# Tuning a nanobody against the galactanase GanB

A tryptophan sits in a loop of GanB, the arabinogalactan endo-beta-1,4-galactanase of *Cellvibrio japonicus*, offering a binder both a broad aromatic face and a backbone to hydrogen-bond with. The site around it mixes further aromatic rings with acidic side chains. Here we compare variants of a 121-residue nanobody modelled against that site.

The target sequence is: NTGVADNTPFYVGADLSYVNEMESCGATYRDQGKKVDPFQLFADKGADLVRVRLWHNATWTKYSDLKDVSKTLKRAKNAGMKTLLDFHYSDTWTDPEKQFIPKAWAHITDTKELAKALYDYTTDTLASLDQQQLLPNLVQVGNETNIEILQAEDTLVHGIPNWQRNATLLNSGVNAVRDYSKKTGKPIQVVLHIAQPENALWWFKQAKENGVIDYDVIGLSYYPQWSEYSLPQLPDAIAELQNTYHKPVMIVETAYPWTLHNFDQAGNVLGEKAVQPEFPASPRGQLTYLLTLTQLVKSAGGMGVIYWEPAWVSTRCRTLWGKGSHWENASFFDATRKNNALPAFLFFKADYQASAQAE

The starting nanobody is: EVQLVESGGGLVQPGGSLTLSCAASGFTVDHQYLAWYRQAPGKKRELVAGIYSGGKTYYMDSVKGRFTISRDNAKNSVYLQMNSLRAEDTAVYYCARETYSRHGYDTWQHWGQGTLVTVSS

A model of the two together, with the target as the first chain:
């Protein structure tokens, strides 16, 4: 029913959650051989949206807490980009395999009390950022919430959520954002985020049936390796979601390798299986993948494309996963040339044709 | 606890058929990524067939048209129908639940113990 009007924003963005950490680990970023500030580089190349993850209280790292996120938001704002704050509602990454309740809330067994903790945390976070003039333009209530959110580690259930509980918790986060926006008169768009289109088709149906309806954007992770939807088939899923729920779809995560070479001791997540026949694992192939994906999303009436962690380069630092990066072969920076910018940066300024008018 | 138990292996003549079964517990097979792998002696474990969470199936080239993966949500089970068996299909076959976490420390697959298929030459 709803095509995107020509004056609706179409975002081309980047998740830059690792930049502060990578720089503290000694990383430098270059363009045409010259050292650059990466936030200014992304903006200069045409990026208009920065996504950043927030963990509740991850004591195993100094990053992705409110202080680090505030710095990232400030850098993005100073470079003229809009921002998307990605609440994980956990002390670590959340994804389709894990949605662990933060340690601070582990004692809360009553769903209403947990919903209040989530509400208060969301509200307090937004208020703190607002005081710094860093209120985000968009908020994700959860990250890749394919399974039930806020589960205890020892009783984690993979599969169909308990929707009475899940809906109560999700709506609590949504309401916190809505209430804050109404009180302050400052608009914030709400994103619900599911990994892969096939899962979103199932999940959003369940969400609607259980009263999770008050959001603005359907956020998808799209990685062709793990989706049953090939790149040419992706518009069909986007159209079905938009026609059914009357919400625009945004790709909030994607990536593609510019090489299969590993430059450090950390194994790369996107290897040979990630490569699609049409797009070799090369700098040109990475760019062509992004141009093709972004055009398909725009033609389908979608709201934008965000690349995941294009600045997560190799350094000497250790993470939970070992020394180095699991993603340097998917970054926008050439490890063989002192992290000089790759052709993939051209995806931000390419001239994408608007969708055909809604028919 | 996630468990996968394969059955249905055995000795069969070339050109014959077998149906492998995989009983799952600790999770529901509905909307999961599931696969069959095999490992011949002295060789690396290789993907044979898979089924995506939405139900679409895929196969390695050498088994296309001969093997069919399916799932039965009511029985919480996964099947591999193997037809037109060849000597090179001799292997231990494993049922797996695939994970696709991009964050590294949860990138493991859950595996069964395997079931032996022997195709006599």
């Amino acid at each position: 029913n709803t095509g995107v009007a020509d004056n609706t924003p179409f975002y081309v963005g980047a998740d830059l959650s690792y930049v502060n950490e990578m720089e503290s680990c000694g990383a430098t970023y270059r363009d045409q051989g010259k050292k650059v500030d990466p936030f200014q580089l992304f903006a200069d190349k045409g990026a208009d949206l920065v996504r950043v993850r927030l963990w509740h209280n991850a004591t195993w790292t100094k990053y992705s807490d409110l202080k680090d996120v505030s710095k990232t938001l400030k850098r993005a704002k100073n470079a003229g980009m809009k921002t998307l704050l990605d609440f994980h509602y956990s002390d670590t990454w959340t994804d389709p395999e894990k949605q662990f309740i933060p340690k601070a809330w582990a004692h809360i067994t009553d769903t209403k009390e947990l919903a209040k903790a989530l509400y208060d945390y969301t509200t307090d976070t937004l208020a703190s950022l607002d005081q710094q003039q860093l209120l985000p333009n968009l908020v994700q209530v959860g990250n890749e919430t394919n399974i039930e959110i806020l589960q205890a580690e020892d009783t984690l259930v993979h599969g169909i959520p308990n929707w009475q509980r899940n809906a109560t918790l999700l709506n609590s986060g949504v309401n916190a954002v809505r209430d804050y926006s109404k009180k302050t008169g400052k608009p914030i768009q709400v994103v619900l985020h599911i990994a892969q289109p096939e899962n979103a088709l199932w999940w959003f149906k369940q969400a609607k049936e259980n009263g999770v309806i008050d959001y603005d954007v359907i956020g998808l992770s799209y990685y062709p390796q793990w989706s049953e939807y090939s790149l040419p088939q992706l518009p069909d899923a986007i159209a079905e979601l938009q026609n059914t729920y009357h919400k625009p779809v945004m790709i909030v995560e994607t990536a593609y390798p510019w090489t299969l070479h590993n430059f450090d001791q950390a194994g790369n997540v996107l290897g040979e299986k990630a490569v699609q026949p049409e797009f070799p694992a090369s700098p040109r192939g990475q760019l062509t993948y992004l141009l093709t994906l972004t055009q398909l999303v725009k033609s389908a009436g979608g709201m934008g494309v965000i690349y995941w962690e294009p600045a997560w380069v190799s350094t000497r630092c250790r993470t939970l996963w070992g020394k180095g990066s699991h993603w340097e072969n998917a970054s926008f920076f050439d490890a063989t040339r002192k992290n000089n910018a790759l052709p993939a940066f051209l995806f931000f300024k390419a001239d994408y044709q608007a969708s055909a008018q809604a028919e | 606890e996630v468990q996968l138990v394969e059955s249905g292996g055995g000795l069969v003549q070339p050109g014959g058929s077998l149906t492998l079964s995989c009983a799952a517990s600790g999770f529901t097979v509905d909307h999961q990524y599931l696969a069959w792998y095999r490992q011949a002696p002295g060789k690396k474990r290789e993907l044979v067939a898979g089924i995506y969470s939405g139900g679409k199936t895929y196969y390695m080239d050498s088994v296309k048209g001969r093997f069919t993966i399916s799932r039965d949500n009511a029985k919480n089970s996964v099947y591999l129908q193997m037809n037109s068996l060849r000597a090179e299909d001799t292997a231990v076959y494993y049922c797996a639940r695939e994970t696709y976490s991009r964050h590294g420390y949860d990138t493991w697959q859950h595996w069964g113990q395997g079931t032996l298929v022997t195709v006599s030459s």

All the structures and binding outcomes below come from computation, and none from measurement. Residues are numbered sequentially along each chain, without an antibody numbering scheme. Each round makes one mutation in the incumbent, the best design so far, within the binding loops CDR1, CDR2 or CDR3.

## Round 1: Y100M

The nanobody's Y100, in CDR3, rests against the target's P96, A195 and W226. What happens when a flexible methionine replaces its ring?

The mutation is predicted to be neutral, and the starting design stays. M100 keeps only the W226 contact. Elsewhere, the nanobody's D30 meets the target's I160, while its Q32 and H103 gain hydrogen bonds to the target's H158 backbone and W93, respectively. These gains may offset the loss.

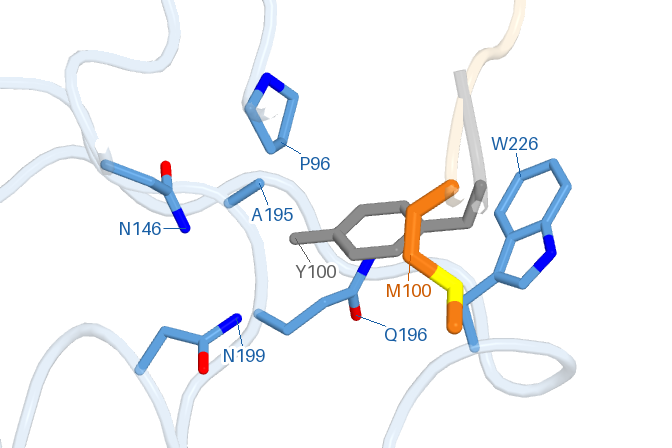
Y100M, with the old side chain in gray, the new one in orange and target residues including P96, A195 and W226 in blue. Here and below, any dashes link polar atoms that lie close in one sampled model; the text goes by what most predictions agree on, which may be fewer bonds.

## Round 2: R97T

R97 in CDR3 forms a salt bridge with the target's E97 and leans on its H158. How does a short, uncharged threonine compare?

It is predicted to weaken binding, so R97 stays. The calculation gives no reliable placement for this variant, leaving its contacts unknown. Threonine probably lacks both the reach and the charge to pair with the glutamate.

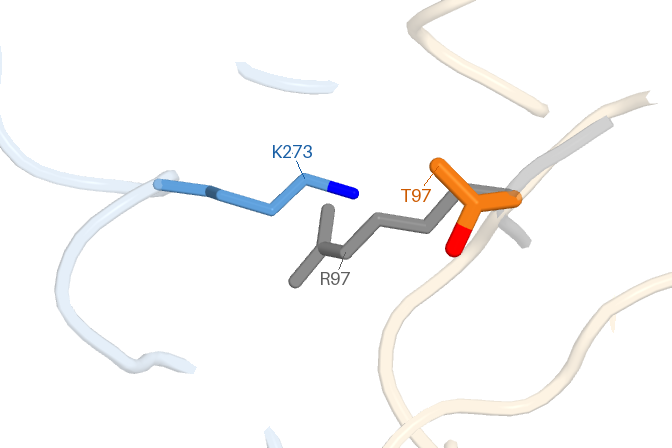
R97T, with the old binder laid onto the new pose and the target's K273 drawn.

## Round 3: Y33F

Y33 in CDR1 hydrogen-bonds to the target's E198 and N199 and to the backbone of its W226. What follows when phenylalanine keeps the ring but drops the hydroxyl?

The variant comes out behind in the prediction and is set aside. Its position on the target is uncertain, but a likely explanation is that it gives up the hydroxyl's hydrogen bonds and offers nothing in exchange.

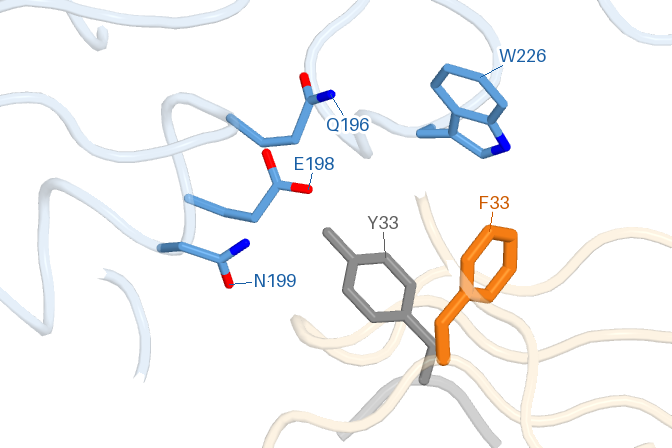
Y33F beside the target's Q196, E198, N199 and W226.

## Round 4: Y33W

The incumbent still has Y33, with its hydrogen bonds to the target's E198, N199 and W226 backbone. What does the larger ring system of tryptophan do here?

It is predicted to bind far more tightly, and Y33W joins the incumbent. W33 loses those hydrogen bonds and lies against the target's W226. In CDR3, T99 and Y100 gain hydrogen bonds to the target's E97 and E198, respectively, and S101 comes into contact with E97.

Phenylalanine also lacks the hydroxyl, so its removal is unlikely to be the benefit. More plausibly, tryptophan's broader surface repays the loss and helps CDR3 settle against the target.

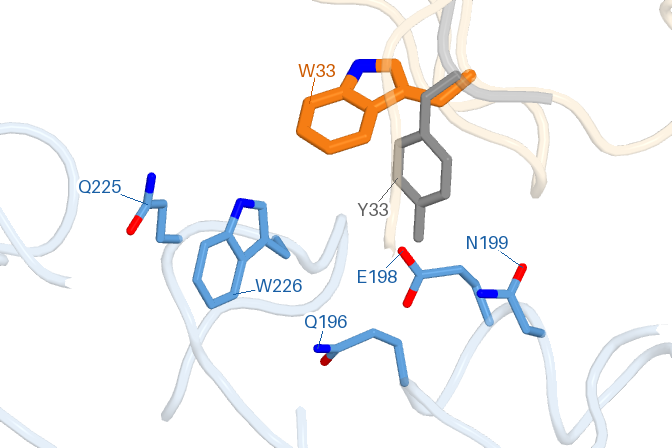
Y33W among the target's E198, N199, Q225 and W226.

## Round 5: H103S

H103 in CDR3 touches the target's W93 and W321. Does shrinking it to serine matter?

The calculation favors neither version, so histidine remains. S103 holds on to W321 alone. The nanobody's V2 now meets the target's V157, and its F27 and T28 meet I160, but the CDR3 contacts gained in round 4 disappear. The changes may cancel, or histidine may contribute little to begin with.

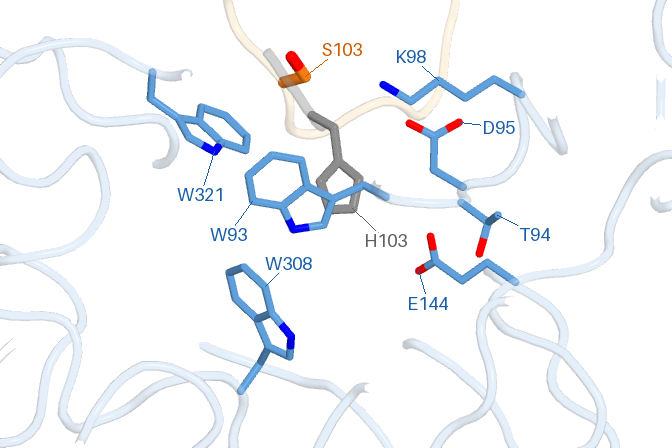
H103S with target residues including W93, W308 and W321.

## Round 6: S53N

S53 in CDR2 makes a hydrogen bond to the target's N199. How does asparagine, also polar but longer, fare in its place?

It is predicted to bind far more weakly and is dropped. No dependable pose emerges. Serine may be just the length this hydrogen bond requires, with little room for an amide.

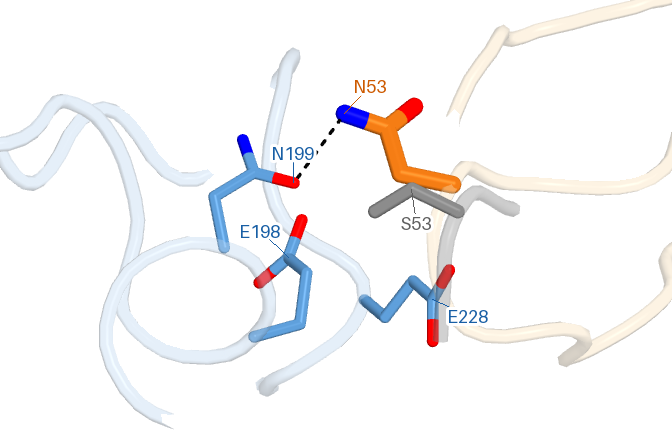
S53N near the target's E198, N199 and E228.

## Round 7: F27I

F27 in CDR1 has no consistent contact with the target. What comes of exchanging its ring for a branched isoleucine?

Predicted binding is about unchanged, and F27 stays. I27 only grazes the target's H158 and G159. The nanobody's H103 gains a hydrogen bond to the target's K98, while its Y100 loses touch with W226. Position 27 seems too peripheral for this swap to count.

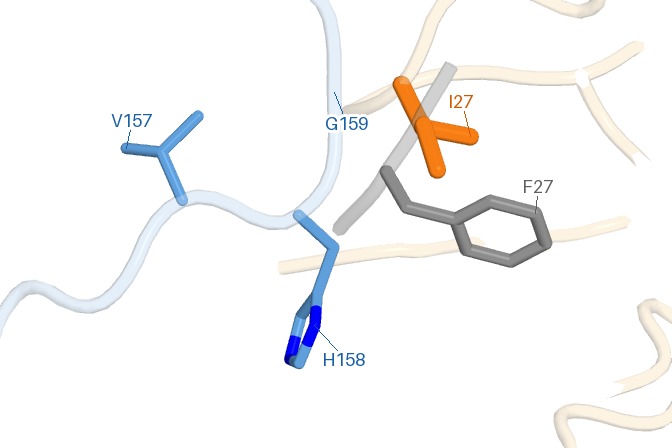
F27I beside the target's V157, H158 and G159.

## Round 8: H103Y

The nanobody's H103 still sits against the target's W93 and W321. What if the side chain grows to tyrosine?

The mutation is predicted to be beneficial, making Y33W+H103Y the incumbent. Y103 keeps the W93 contact and trades W321 for the target's D95 and W308. A larger aromatic ring probably fills this tryptophan-rich region better than histidine or serine can.

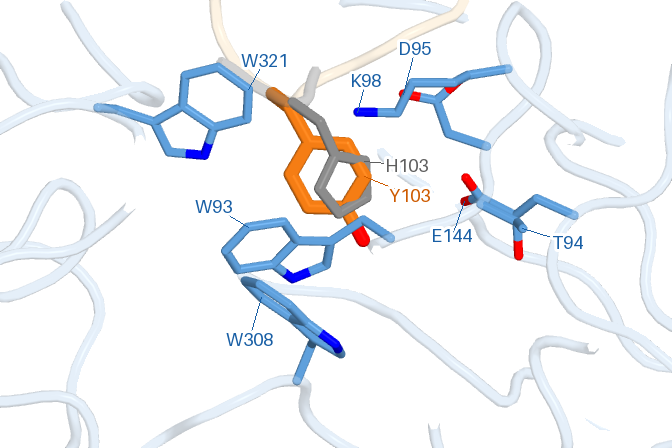
H103Y among the target's W93, D95, W308 and W321.

## Round 9: S101T

In this incumbent, S101 in CDR3 hydrogen-bonds to the target's D95. Threonine keeps the hydroxyl and adds a methyl group, so what is the effect?

The mutation is strongly disfavored by the calculation, and serine stays. The complex is too uncertain to read contacts from. A branch so near the backbone may crowd the target's loop or turn the hydroxyl away from D95.

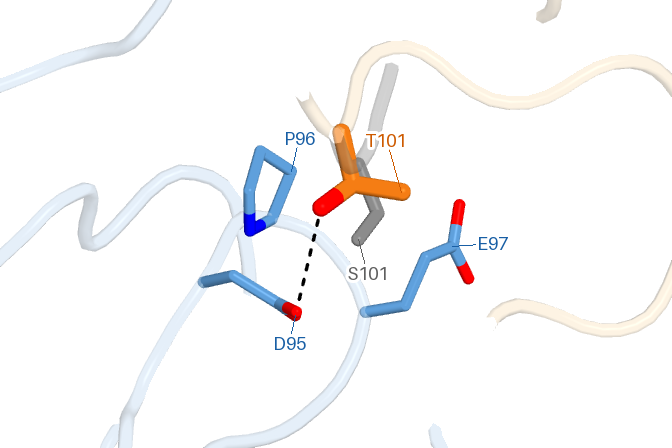
S101T next to the target's D95, P96 and E97.

## Round 10: H31N

H31 in CDR1 lies against W202, on a helix of the target. How does asparagine, polar like histidine but without a ring, compare?

It comes out far behind in the prediction, so H31 is kept. With no trustworthy pose to inspect, we can only infer that histidine's flat ring suits the tryptophan in a way a small amide does not.

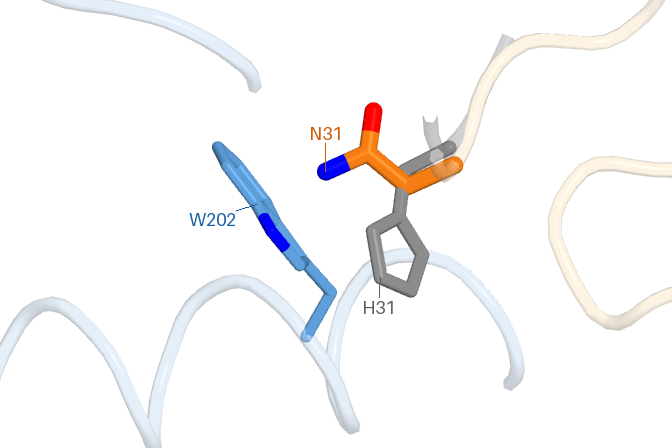
H31N beside the target's W202.

## Round 11: G54F

G54 in CDR2 uses its backbone to hydrogen-bond with the target's E228. What happens when it acquires a phenylalanine side chain?

The change is predicted to be highly deleterious, and glycine remains. The model cannot place this variant with confidence. Glycine permits backbone angles that other residues resist, so phenylalanine may distort the loop, or it may simply not fit.

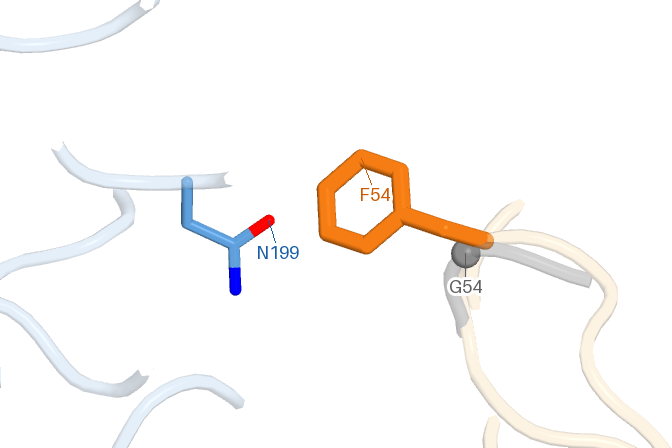
G54F, with the old binder laid onto the new pose and the target's N199 drawn.

## Round 12: Y103W

The incumbent's Y103 contacts the target's W93, D95 and W308. What does tryptophan make of this CDR3 position?

It is predicted to strengthen binding and is carried forward. W103 keeps W308, leaves W93 and D95, and reaches the target's V269, W312 and W321, although the nanobody's Y105 loses its own contact with W321. The wide indole ring likely buries more nonpolar surface among these tryptophans.

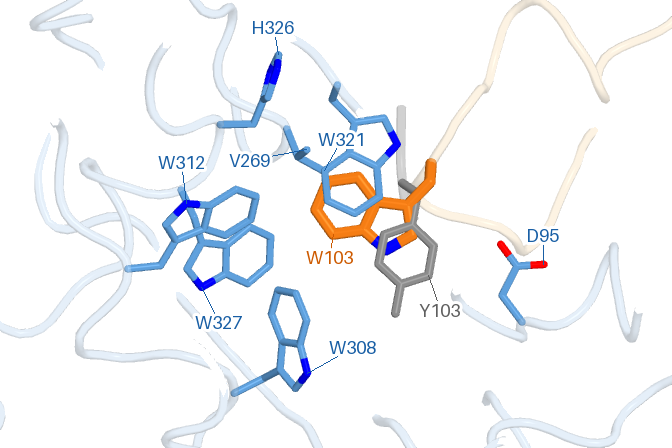
Y103W among the target's V269, W308, W312 and W321.

## Round 13: W103V

The nanobody's W103 nestles against the target's V269, W308, W312 and W321. How does valine, hydrophobic but compact, do there?

It is predicted to bind much more weakly, so W103 stays. V103 touches only the target's W93 and W321. Hydrogen bonds also shift: the nanobody's H31 switches from the target's W202 to N199, its R97 and R102 gain bonds to H158 and Y223, and its K56 and T99 lose theirs to Q233 and E97.

Hydrophobicity alone appears insufficient. With serine level with histidine, tyrosine ahead and tryptophan further ahead, the gains at this position seem to require a large aromatic surface.

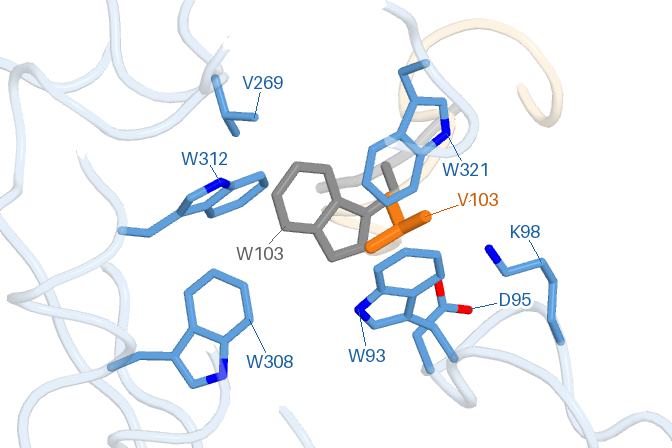
W103V with the target's W93, V269, W308, W312 and W321.

## Round 14: S101I

S101 in CDR3 hydrogen-bonds to the target's D95 and touches its E97. What does a nonpolar isoleucine do in this spot?

It is predicted to weaken binding greatly and is not kept. The modelled arrangement is unreliable, so the cause is a matter of inference. Isoleucine removes the hydroxyl and, like threonine, branches near the backbone, which suggests that space here is tight.

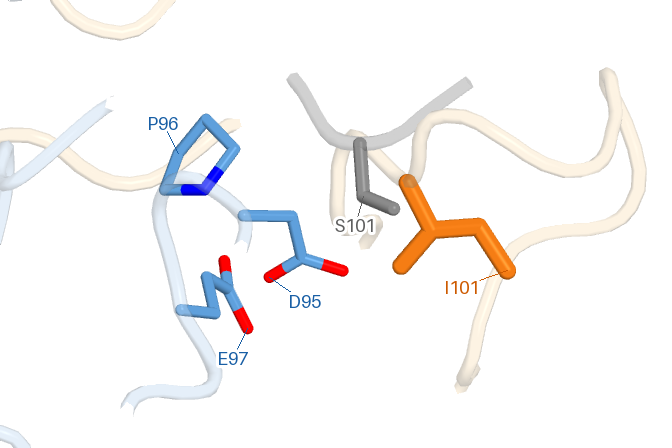
S101I next to the target's D95, P96 and E97.

## The final design: Y33W+H103W

The best design of the series differs from the start by Y33W+H103W. It is predicted to bind far more tightly than the starting nanobody, and its interface is modelled with confidence.

Its sequence is: EVQLVESGGGLVQPGGSLTLSCAASGFTVDHQWLAWYRQAPGKKRELVAGIYSGGKTYYMDSVKGRFTISRDNAKNSVYLQMNSLRAEDTAVYYCARETYSRWGYDTWQHWGQGTLVTVSS

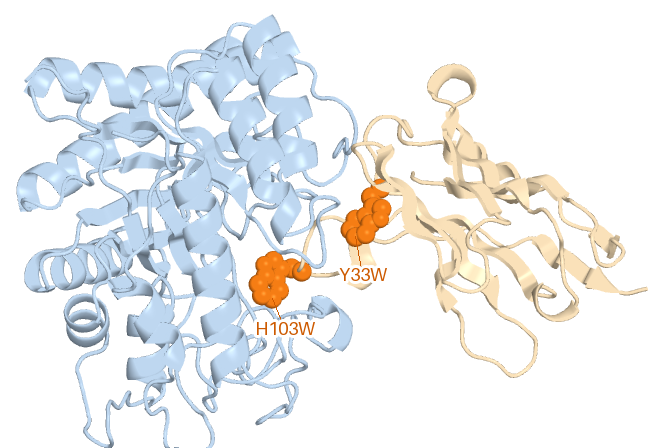
The whole final complex, with the target in pale blue, the nanobody in pale orange and the side chains of Y33W+H103W as orange spheres.

## What this target wants from a binder

The predictions favor large aromatic side chains where the nanobody meets the target's tryptophans. Of the residues tried, tryptophan does best both at position 33, against the target's W226, and at position 103, against its V269, W308, W312 and W321. At position 31, a histidine ring facing the target's W202 is preferred to asparagine.

They also favor keeping small residues at close polar contacts: the nanobody's S53 by the target's N199, G54 by E228 and S101 by D95. Position 97 is better served by a long, positive arginine, paired with the target's E97, than by threonine. The nanobody's R102 forms salt bridges with the target's E144 and E253, though no round tests its contribution. Positions 27 and 100 each tolerate the one hydrophobic replacement tried.

The changes to avoid, according to the calculations, are added bulk at 53, 54 or 101, loss of the charge at 97 or the ring at 31, phenylalanine at 33, and a small side chain in place of tryptophan at 103.